User: The target is a CopG family transcriptional regulator from Microbacteriaceae.

Target sequence: MAETDAPTKKNTGTVRLNVNLNADTANALKHIAEERQISVTEAVRRAVAVYDYIDSESRKGRRIQTSNQDREDIREFVMMG

Starting antibody Fv: VH: QVQLVQSGAEVKKPGSSVKVSCKASGGSVRQLALSWVRQAPGQGLEWMGWIVPKGGYTNYAQKFQGRVIITADESSNTAYMELNSLKSEDTAVYYCAKILLEGFFVVPGYINEIFDIWGQGTMVTVSS VL: DIVLTQTPLSLPVSLGDQASISCRSSQSVVDSNGKNQLHWYLQKPGQSPKLLIYKASNRFSGVPDRFSGSGSGTDFTLKISRVEAEDLGVYFCSQSLSNYPVTFGAGTKLELK

Predicted structure:
Amino acid sequence: MAETDAPTKKNTGTVRLNVNLNADTANALKHIAEERQISVTEAVRRAVAVYDYIDSESRKGRRIQTSNQDREDIREFVMMG
Amino acid sequence: QVQLVQSGAEVKKPGSSVKVSCKASGGSVRQLALSWVRQAPGQGLEWMGWIVPKGGYTNYAQKFQGRVIITADESSNTAYMELNSLKSEDTAVYYCAKILLEGFFVVPGYINEIFDIWGQGTMVTVSS
Amino acid sequence: DIVLTQTPLSLPVSLGDQASISCRSSQSVVDSNGKNQLHWYLQKPGQSPKLLIYKASNRFSGVPDRFSGSGSGTDFTLKISRVEAEDLGVYFCSQSLSNYPVTFGAGTKLELK
């Protein structure tokens, strides 16, 4: 039985997703997987989870920021679109 | 498909101020990053500063720090550049230009400005 | 500030000629990601500038393939393989390293002999 290409929140099993990526994105996923010693599948899962959370918070009007350890040198990620 | 339409030519006296408008269409000014660039008659191009309206960030060239104010008004979908204490050497065509966004976010202070869309320009003449 | 020196400042051509314009920067314009932050604009008479080439060699949407950019670090070239009448005007190079103010070359006027 062929699996769906689009996972849902109610799906408790795995699904297969086929996508076309440009070279920069594919290389970034490979780099993350190698650096973290994880699969490309796990790298995608982590990236989507982070994006989903950050995008949701941005839509609520929250600022997405980083800082140094002392909470200084604030840099904001301004979500465009 | 974004277009930038600027306000009309102005003649100003030394010591006065000018405020040039840049109205966006085909997109929201909130979704843009914009720069202002000027060109004195028969001269090259000079960068003045940028604005990221979402988040309220600006950055000004040191030459204009303290004299230039770049703003954006989302309700009118318009960016503005105000230049104060005008001198004859401020006579130039002033352009607003859209910064090419290659991703889905910017980090203000770490922007590589590539200007993909320009307004038509606004001539500002400063004379006694 | 990073100074961009364009040569020549005036380039007389006949239609159909190949044209070559040089831009040299006072220091490297390679960013931390290894990308050359050097761009080319064309300003036709009475018009605002228009983007031609960005990051040394990337042709902007709608720009004919007779335009090509090359170079790395400090030395960059814009080539037009066969000049057409609509190519006449002033060509500017620009650098946009994020930790420096944007600067432009003085321009190269491409004009008929």

Expert: Every structure and binding effect discussed here is computed, not measured.

User: Numbering each chain sequentially, what do VH F105K and V106L do?

Expert: They are predicted to weaken binding greatly. VH Phe105 originally rests against target Phe77 and Met79, while VH Val106 pairs its backbone with target Val78. The mutant cannot be placed reliably. Lysine may suit this nonpolar patch poorly, but either replacement could be responsible.

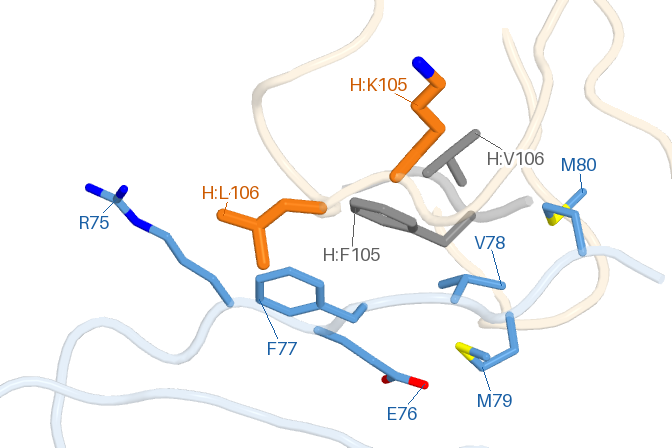
VH F105K and V106L are overlaid on the earlier pose beside target Phe77 to Met80, with old side chains gray, new ones orange and target residues blue. Here and below, any dashes link polar atoms that lie close in one sampled model; the text follows the consensus of the predictions, so the two can differ.

User: What about VH P108Y?

Expert: The predicted effect is negative. VH Pro108 sits against target Val78, and with tyrosine no dependable binding arrangement emerges. The large ring may not fit here.

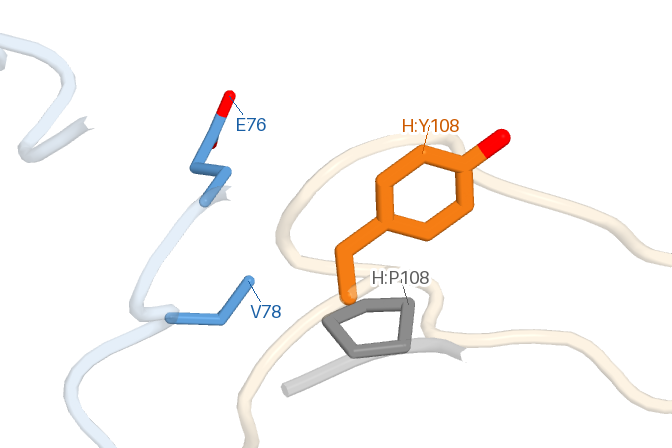
VH P108Y appears with target Glu76 and Val78.

User: And VH G55N?

Expert: This mutant is predicted to bind worse. VH Gly55, in CDR-H2, only grazes target Arg63, and the mutant's placement is uncertain, so the contacts offer little explanation.

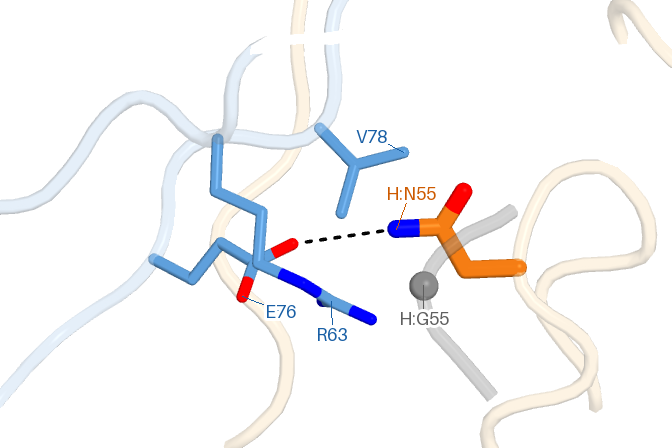
VH G55N is shown near target Arg63, Glu76 and Val78.

User: How do VH L32V and F104I fare?

Expert: The pair is predicted to weaken binding. VH Leu32 brushes target Met80, while VH Phe104 lies against target Tyr51 and Met79 and shares a backbone hydrogen bond with Met80. The mutant has no trustworthy pose. Both new side chains branch near the backbone, which might constrain their loops.

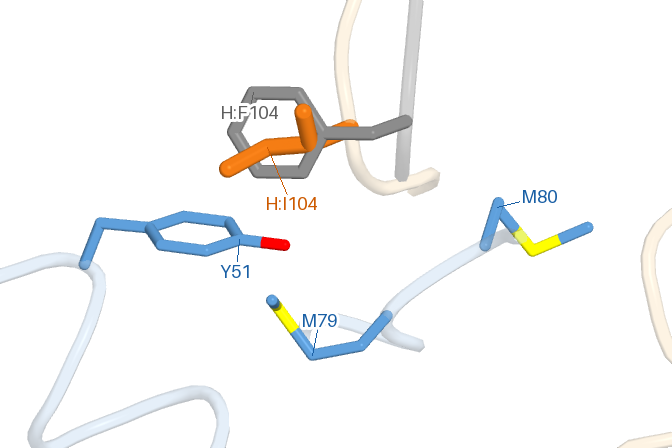
VH F104I appears with target Tyr51, Met79 and Met80.

User: What about VH R30L with F104W?

Expert: Predicted binding is about unchanged, so the start remains the incumbent. VH Trp104 keeps phenylalanine's contacts and also reaches target Ile54, while VH Leu30 loses arginine's faint touch on target Met80. The added contact brings no net benefit.

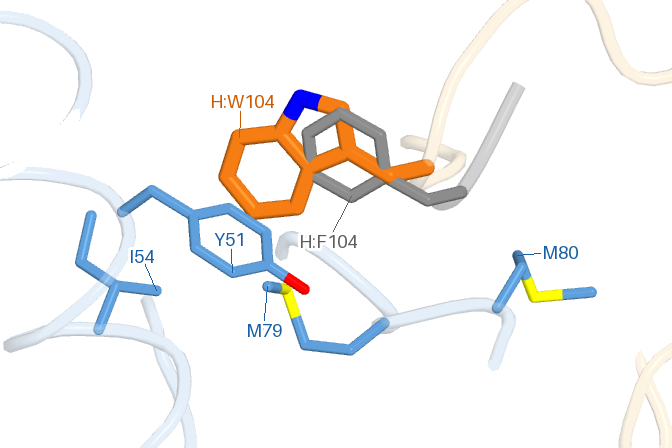
Target Tyr51, Ile54, Met79 and Met80 accompany VH F104W.

User: And VL N99G?

Expert: The predicted effect is neutral. Neither residue at this CDR-L3 position touches the target consistently.

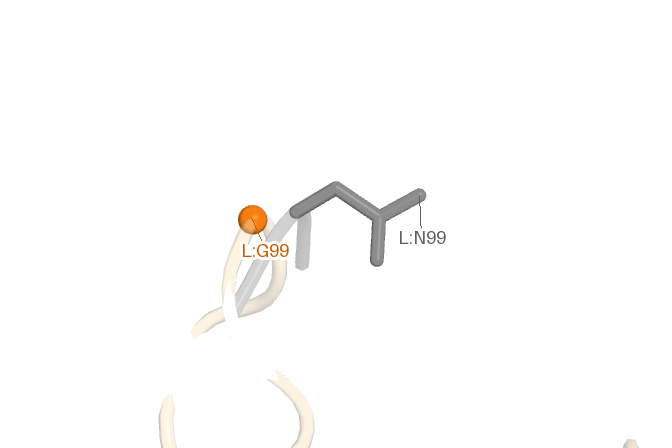
VL N99G is shown with no target residue nearby.

User: What does VH F104G do?

Expert: It is predicted to strengthen binding, and this mutant becomes the incumbent. The ring's contacts with target Tyr51 and Met79 disappear, but the backbone hydrogen bond to target Met80 survives. The ring seems dispensable, and glycine's flexibility may let CDR-H3 settle more comfortably along the target.

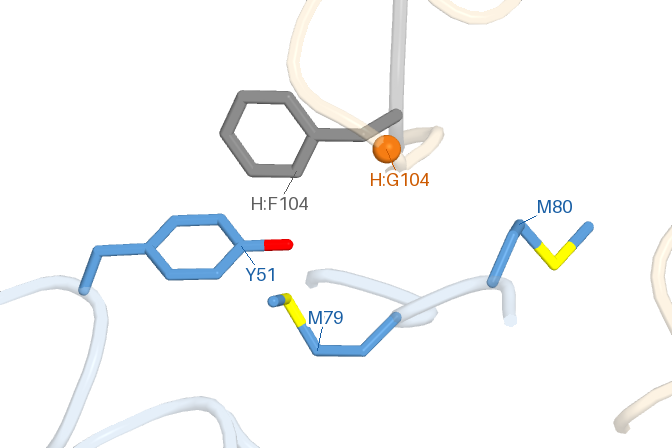
VH F104G is drawn beside target Tyr51, Met79 and Met80.

User: What if VH Q31R and L101V are added?

Expert: The predicted effect is positive, and both are carried forward. VH Gln31 hydrogen-bonds to the backbone of target Gly81, whereas arginine leans on target Met80. VH Val101 keeps leucine's contact with that methionine. A better fit around it is plausible, though neither replacement can be credited alone.

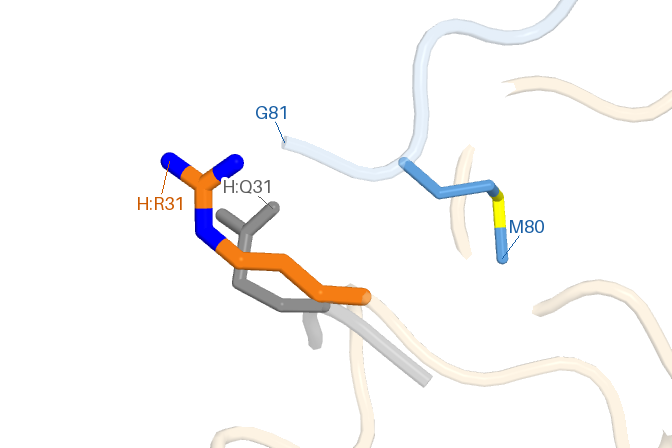
VH Q31R appears with target Met80 and Gly81.

User: How about VH A33V and Y57H with VL V102A?

Expert: This mutant is predicted to bind far worse. VH Tyr57 hydrogen-bonds to target Arg63 and Glu76 and rests on Val78, but histidine only skims them. VH position 33 still grazes target Met80, and VL position 102 makes no stable target contact. The lost bonds may matter, but so might changes within the antibody.

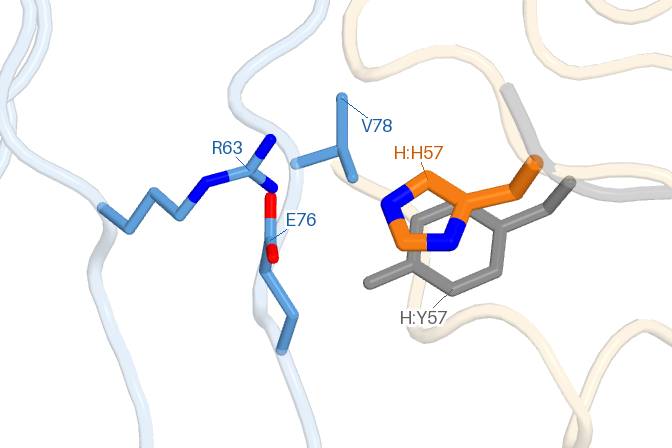
VH Y57H is shown with target Arg63, Glu76 and Val78.

User: And VH V52F, V107E and Y110E?

Expert: The predicted effect is strongly negative. In the incumbent, VH Val52 meets target Val78, VH Val107 meets target Phe77, and VH Tyr110 hydrogen-bonds to target Arg75. The mutant finds no reliable placement, perhaps because of crowding or new charge against nonpolar surface.

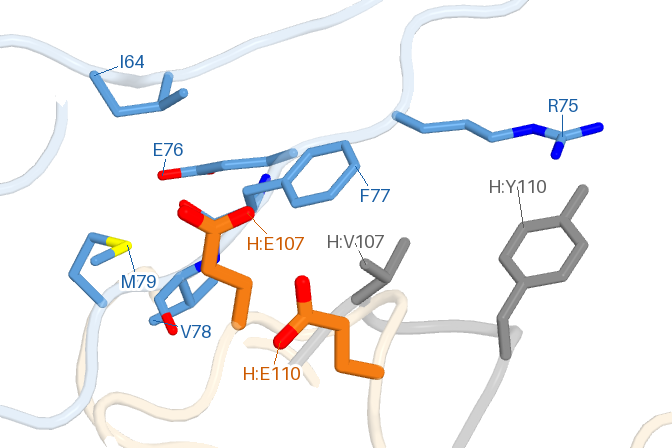
VH V107E and Y110E are overlaid on the earlier pose near target Arg75 to Met79.

User: What does VH V107Y do alone?

Expert: It is predicted to weaken binding sharply. Tyrosine keeps the contact with target Phe77 and adds Glu76, while VH Val52 gains target Met80. These contacts do not explain the loss, though the loop as it stands may accommodate the ring poorly.

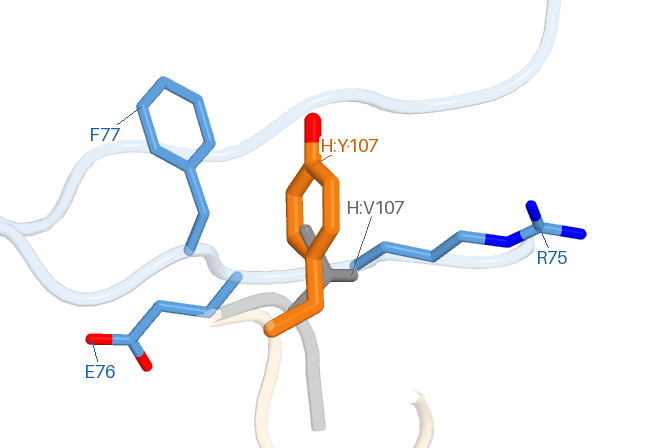
VH V107Y appears beside target Arg75, Glu76 and Phe77.

User: And VH V29I?

Expert: Predicted binding stays about the same. This CDR-H1 position has no lasting target contact with either side chain.

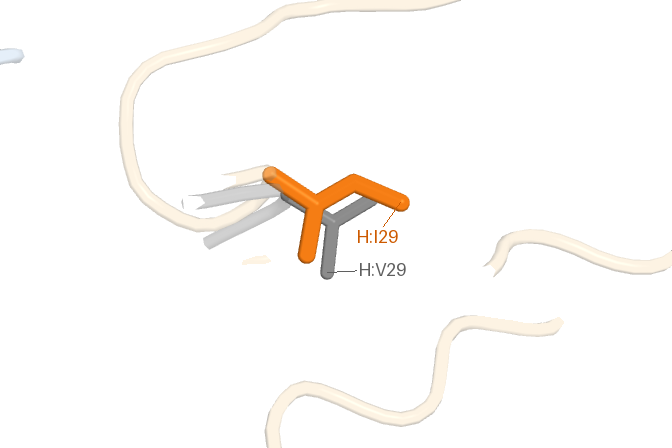
VH V29I is drawn with no target residue in range.

User: What about VH A33V, V107Y and P108T together?

Expert: This mutant is predicted to bind better and becomes the incumbent. VH Tyr107 now hydrogen-bonds to target Thr66 and lies against Thr66, Arg75, Glu76 and Phe77. VH Thr108 trades proline's contact with target Val78 for hydrogen bonds to the backbone of target Glu76. VH Val106 gains contact with target Val78, VH Tyr110 releases target Arg75, and VH Val33 only brushes target Met80.

Unlike proline, threonine has a backbone NH and a hydroxyl to donate. It may extend pairing with the target strand and so position the tyrosine, although its contribution is not isolated.

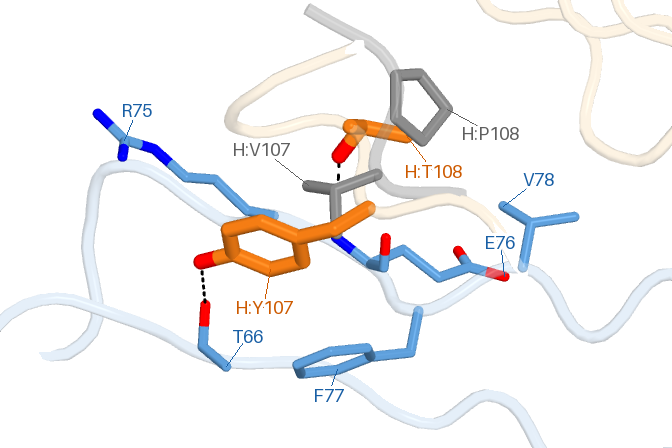
VH V107Y and P108T are shown with target Thr66 and Arg75 to Val78.

User: What happens with the reversal, VH Y107V?

Expert: The predicted effect is strongly negative. Valine touches target Arg75 and Phe77 but loses Glu76 and the hydrogen bond to Thr66. Tyrosine, harmful in the earlier setting, is valuable in this one, so its worth depends on the accompanying replacements.

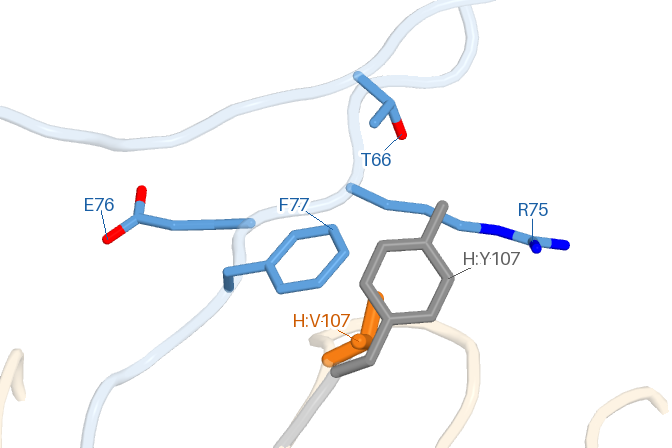
VH Y107V appears with target Thr66, Arg75, Glu76 and Phe77.

User: How about VH L32M with VL N33S?

Expert: No real change in binding is predicted, and the incumbent stays. VH Met32 grazes target Met80 as leucine does, and VL position 33 remains without steady contact. VH Arg31 gains contact with target Met80 and VH Gly104 a backbone bond to target Gly81, to no evident benefit.

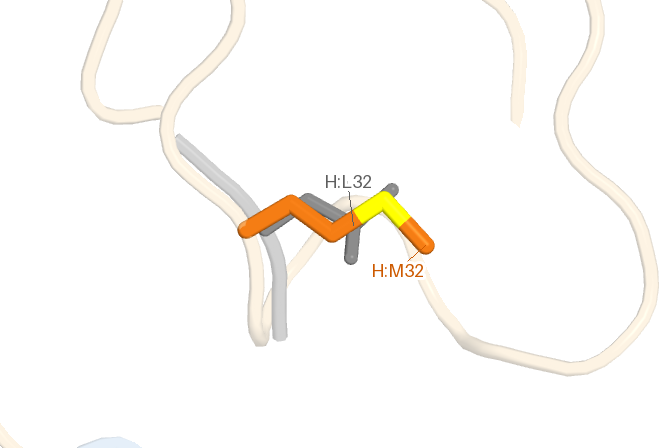
VH L32M is shown with no target residue close enough to draw.

User: And VH L32V, F105Y and Y107N?

Expert: Together they are predicted to weaken binding greatly. The antibody adopts a different pose: VH Tyr105 loses phenylalanine's hold on target Phe77 and Met79, and VH Asn107 moves to target Met80, which VH Val32 still only brushes. Changing both residues that cover target Phe77 may remove an anchor.

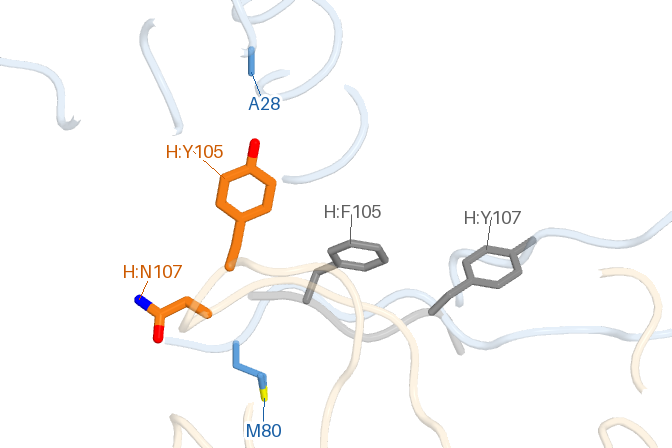
VH Y107N and F105Y appear near target Ala28 and Met80, with the old binder overlaid on the new pose.

User: What about VH G55R with Y107W?

Expert: This mutant is predicted to bind much worse. VH Arg55 forms a salt bridge with target Glu76 but approaches the like-charged target Arg63, and it contacts target Val78 while VH Tyr57 loses that contact. VH Trp107 keeps much of tyrosine's packing without the hydrogen bond to target Thr66. Either repulsion or the missing hydroxyl could contribute.

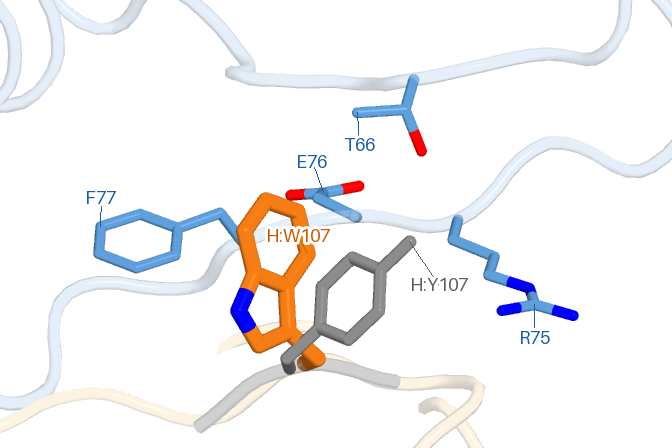
VH Y107W is drawn with target Thr66, Arg75, Glu76 and Phe77.

User: And VH Y57H with VL S98P?

Expert: The predicted effect is about neutral, and neither is kept. VH His57 still hydrogen-bonds to target Glu76 but loses Arg63 and Val78. The backbone of VH Gly55 picks up target Arg63, possibly compensating. VL position 98 has no consistent target contact either way.

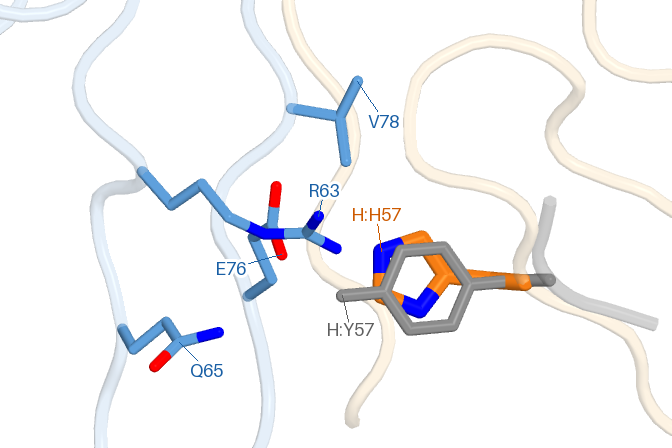
VH Y57H appears with target Arg63, Gln65, Glu76 and Val78.

User: Which design is best overall?

Expert: The one carrying VH Q31R, A33V, L101V, F104G, V107Y and P108T. It is predicted to bind far better than the start, with moderate confidence in the modelled interface.

Its sequence is: VH: QVQLVQSGAEVKKPGSSVKVSCKASGGSVRRLVLSWVRQAPGQGLEWMGWIVPKGGYTNYAQKFQGRVIITADESSNTAYMELNSLKSEDTAVYYCAKILVEGGFVYTGYINEIFDIWGQGTMVTVSS VL: DIVLTQTPLSLPVSLGDQASISCRSSQSVVDSNGKNQLHWYLQKPGQSPKLLIYKASNRFSGVPDRFSGSGSGTDFTLKISRVEAEDLGVYFCSQSLSNYPVTFGAGTKLELK

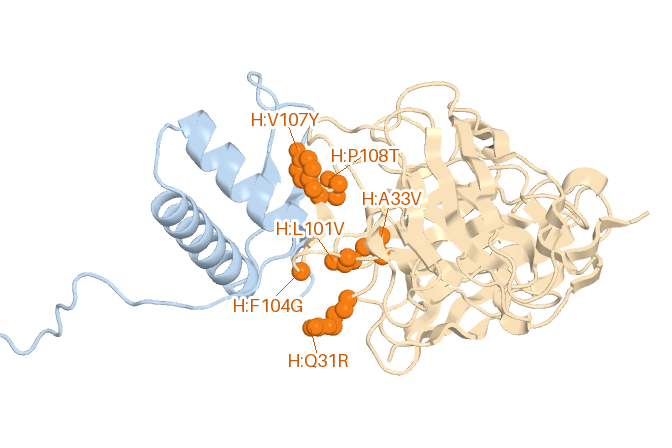
The final complex shows the target in pale blue and the binder in pale orange, with side chains changed from the start as orange spheres.

User: What does this target want from a binder?

Expert: The predictions favor a CDR-H3 that pairs its backbone with the target's C-terminal strand and adjoining loop: VH Gly104 with target Met80, VH Val106 with target Val78, and VH Thr108 with target Glu76. Nonpolar side chains cover that stretch, with VH Phe105 on target Phe77 and Met79, and VH Val52 on target Val78. VH Lys54 bonds to the backbone of target Met79, and VH position 57 appears to suit a ring that hydrogen-bonds to target Glu76. At VH position 107, tyrosine reaching target Thr66 is favored, but only alongside VH Thr108 and Val33.

The predictions disfavor tyrosine at VH position 108 and the replacements tried at VH Gly55. Charges at VH positions 105 and 107 also look risky, though that evidence comes only from combined replacements.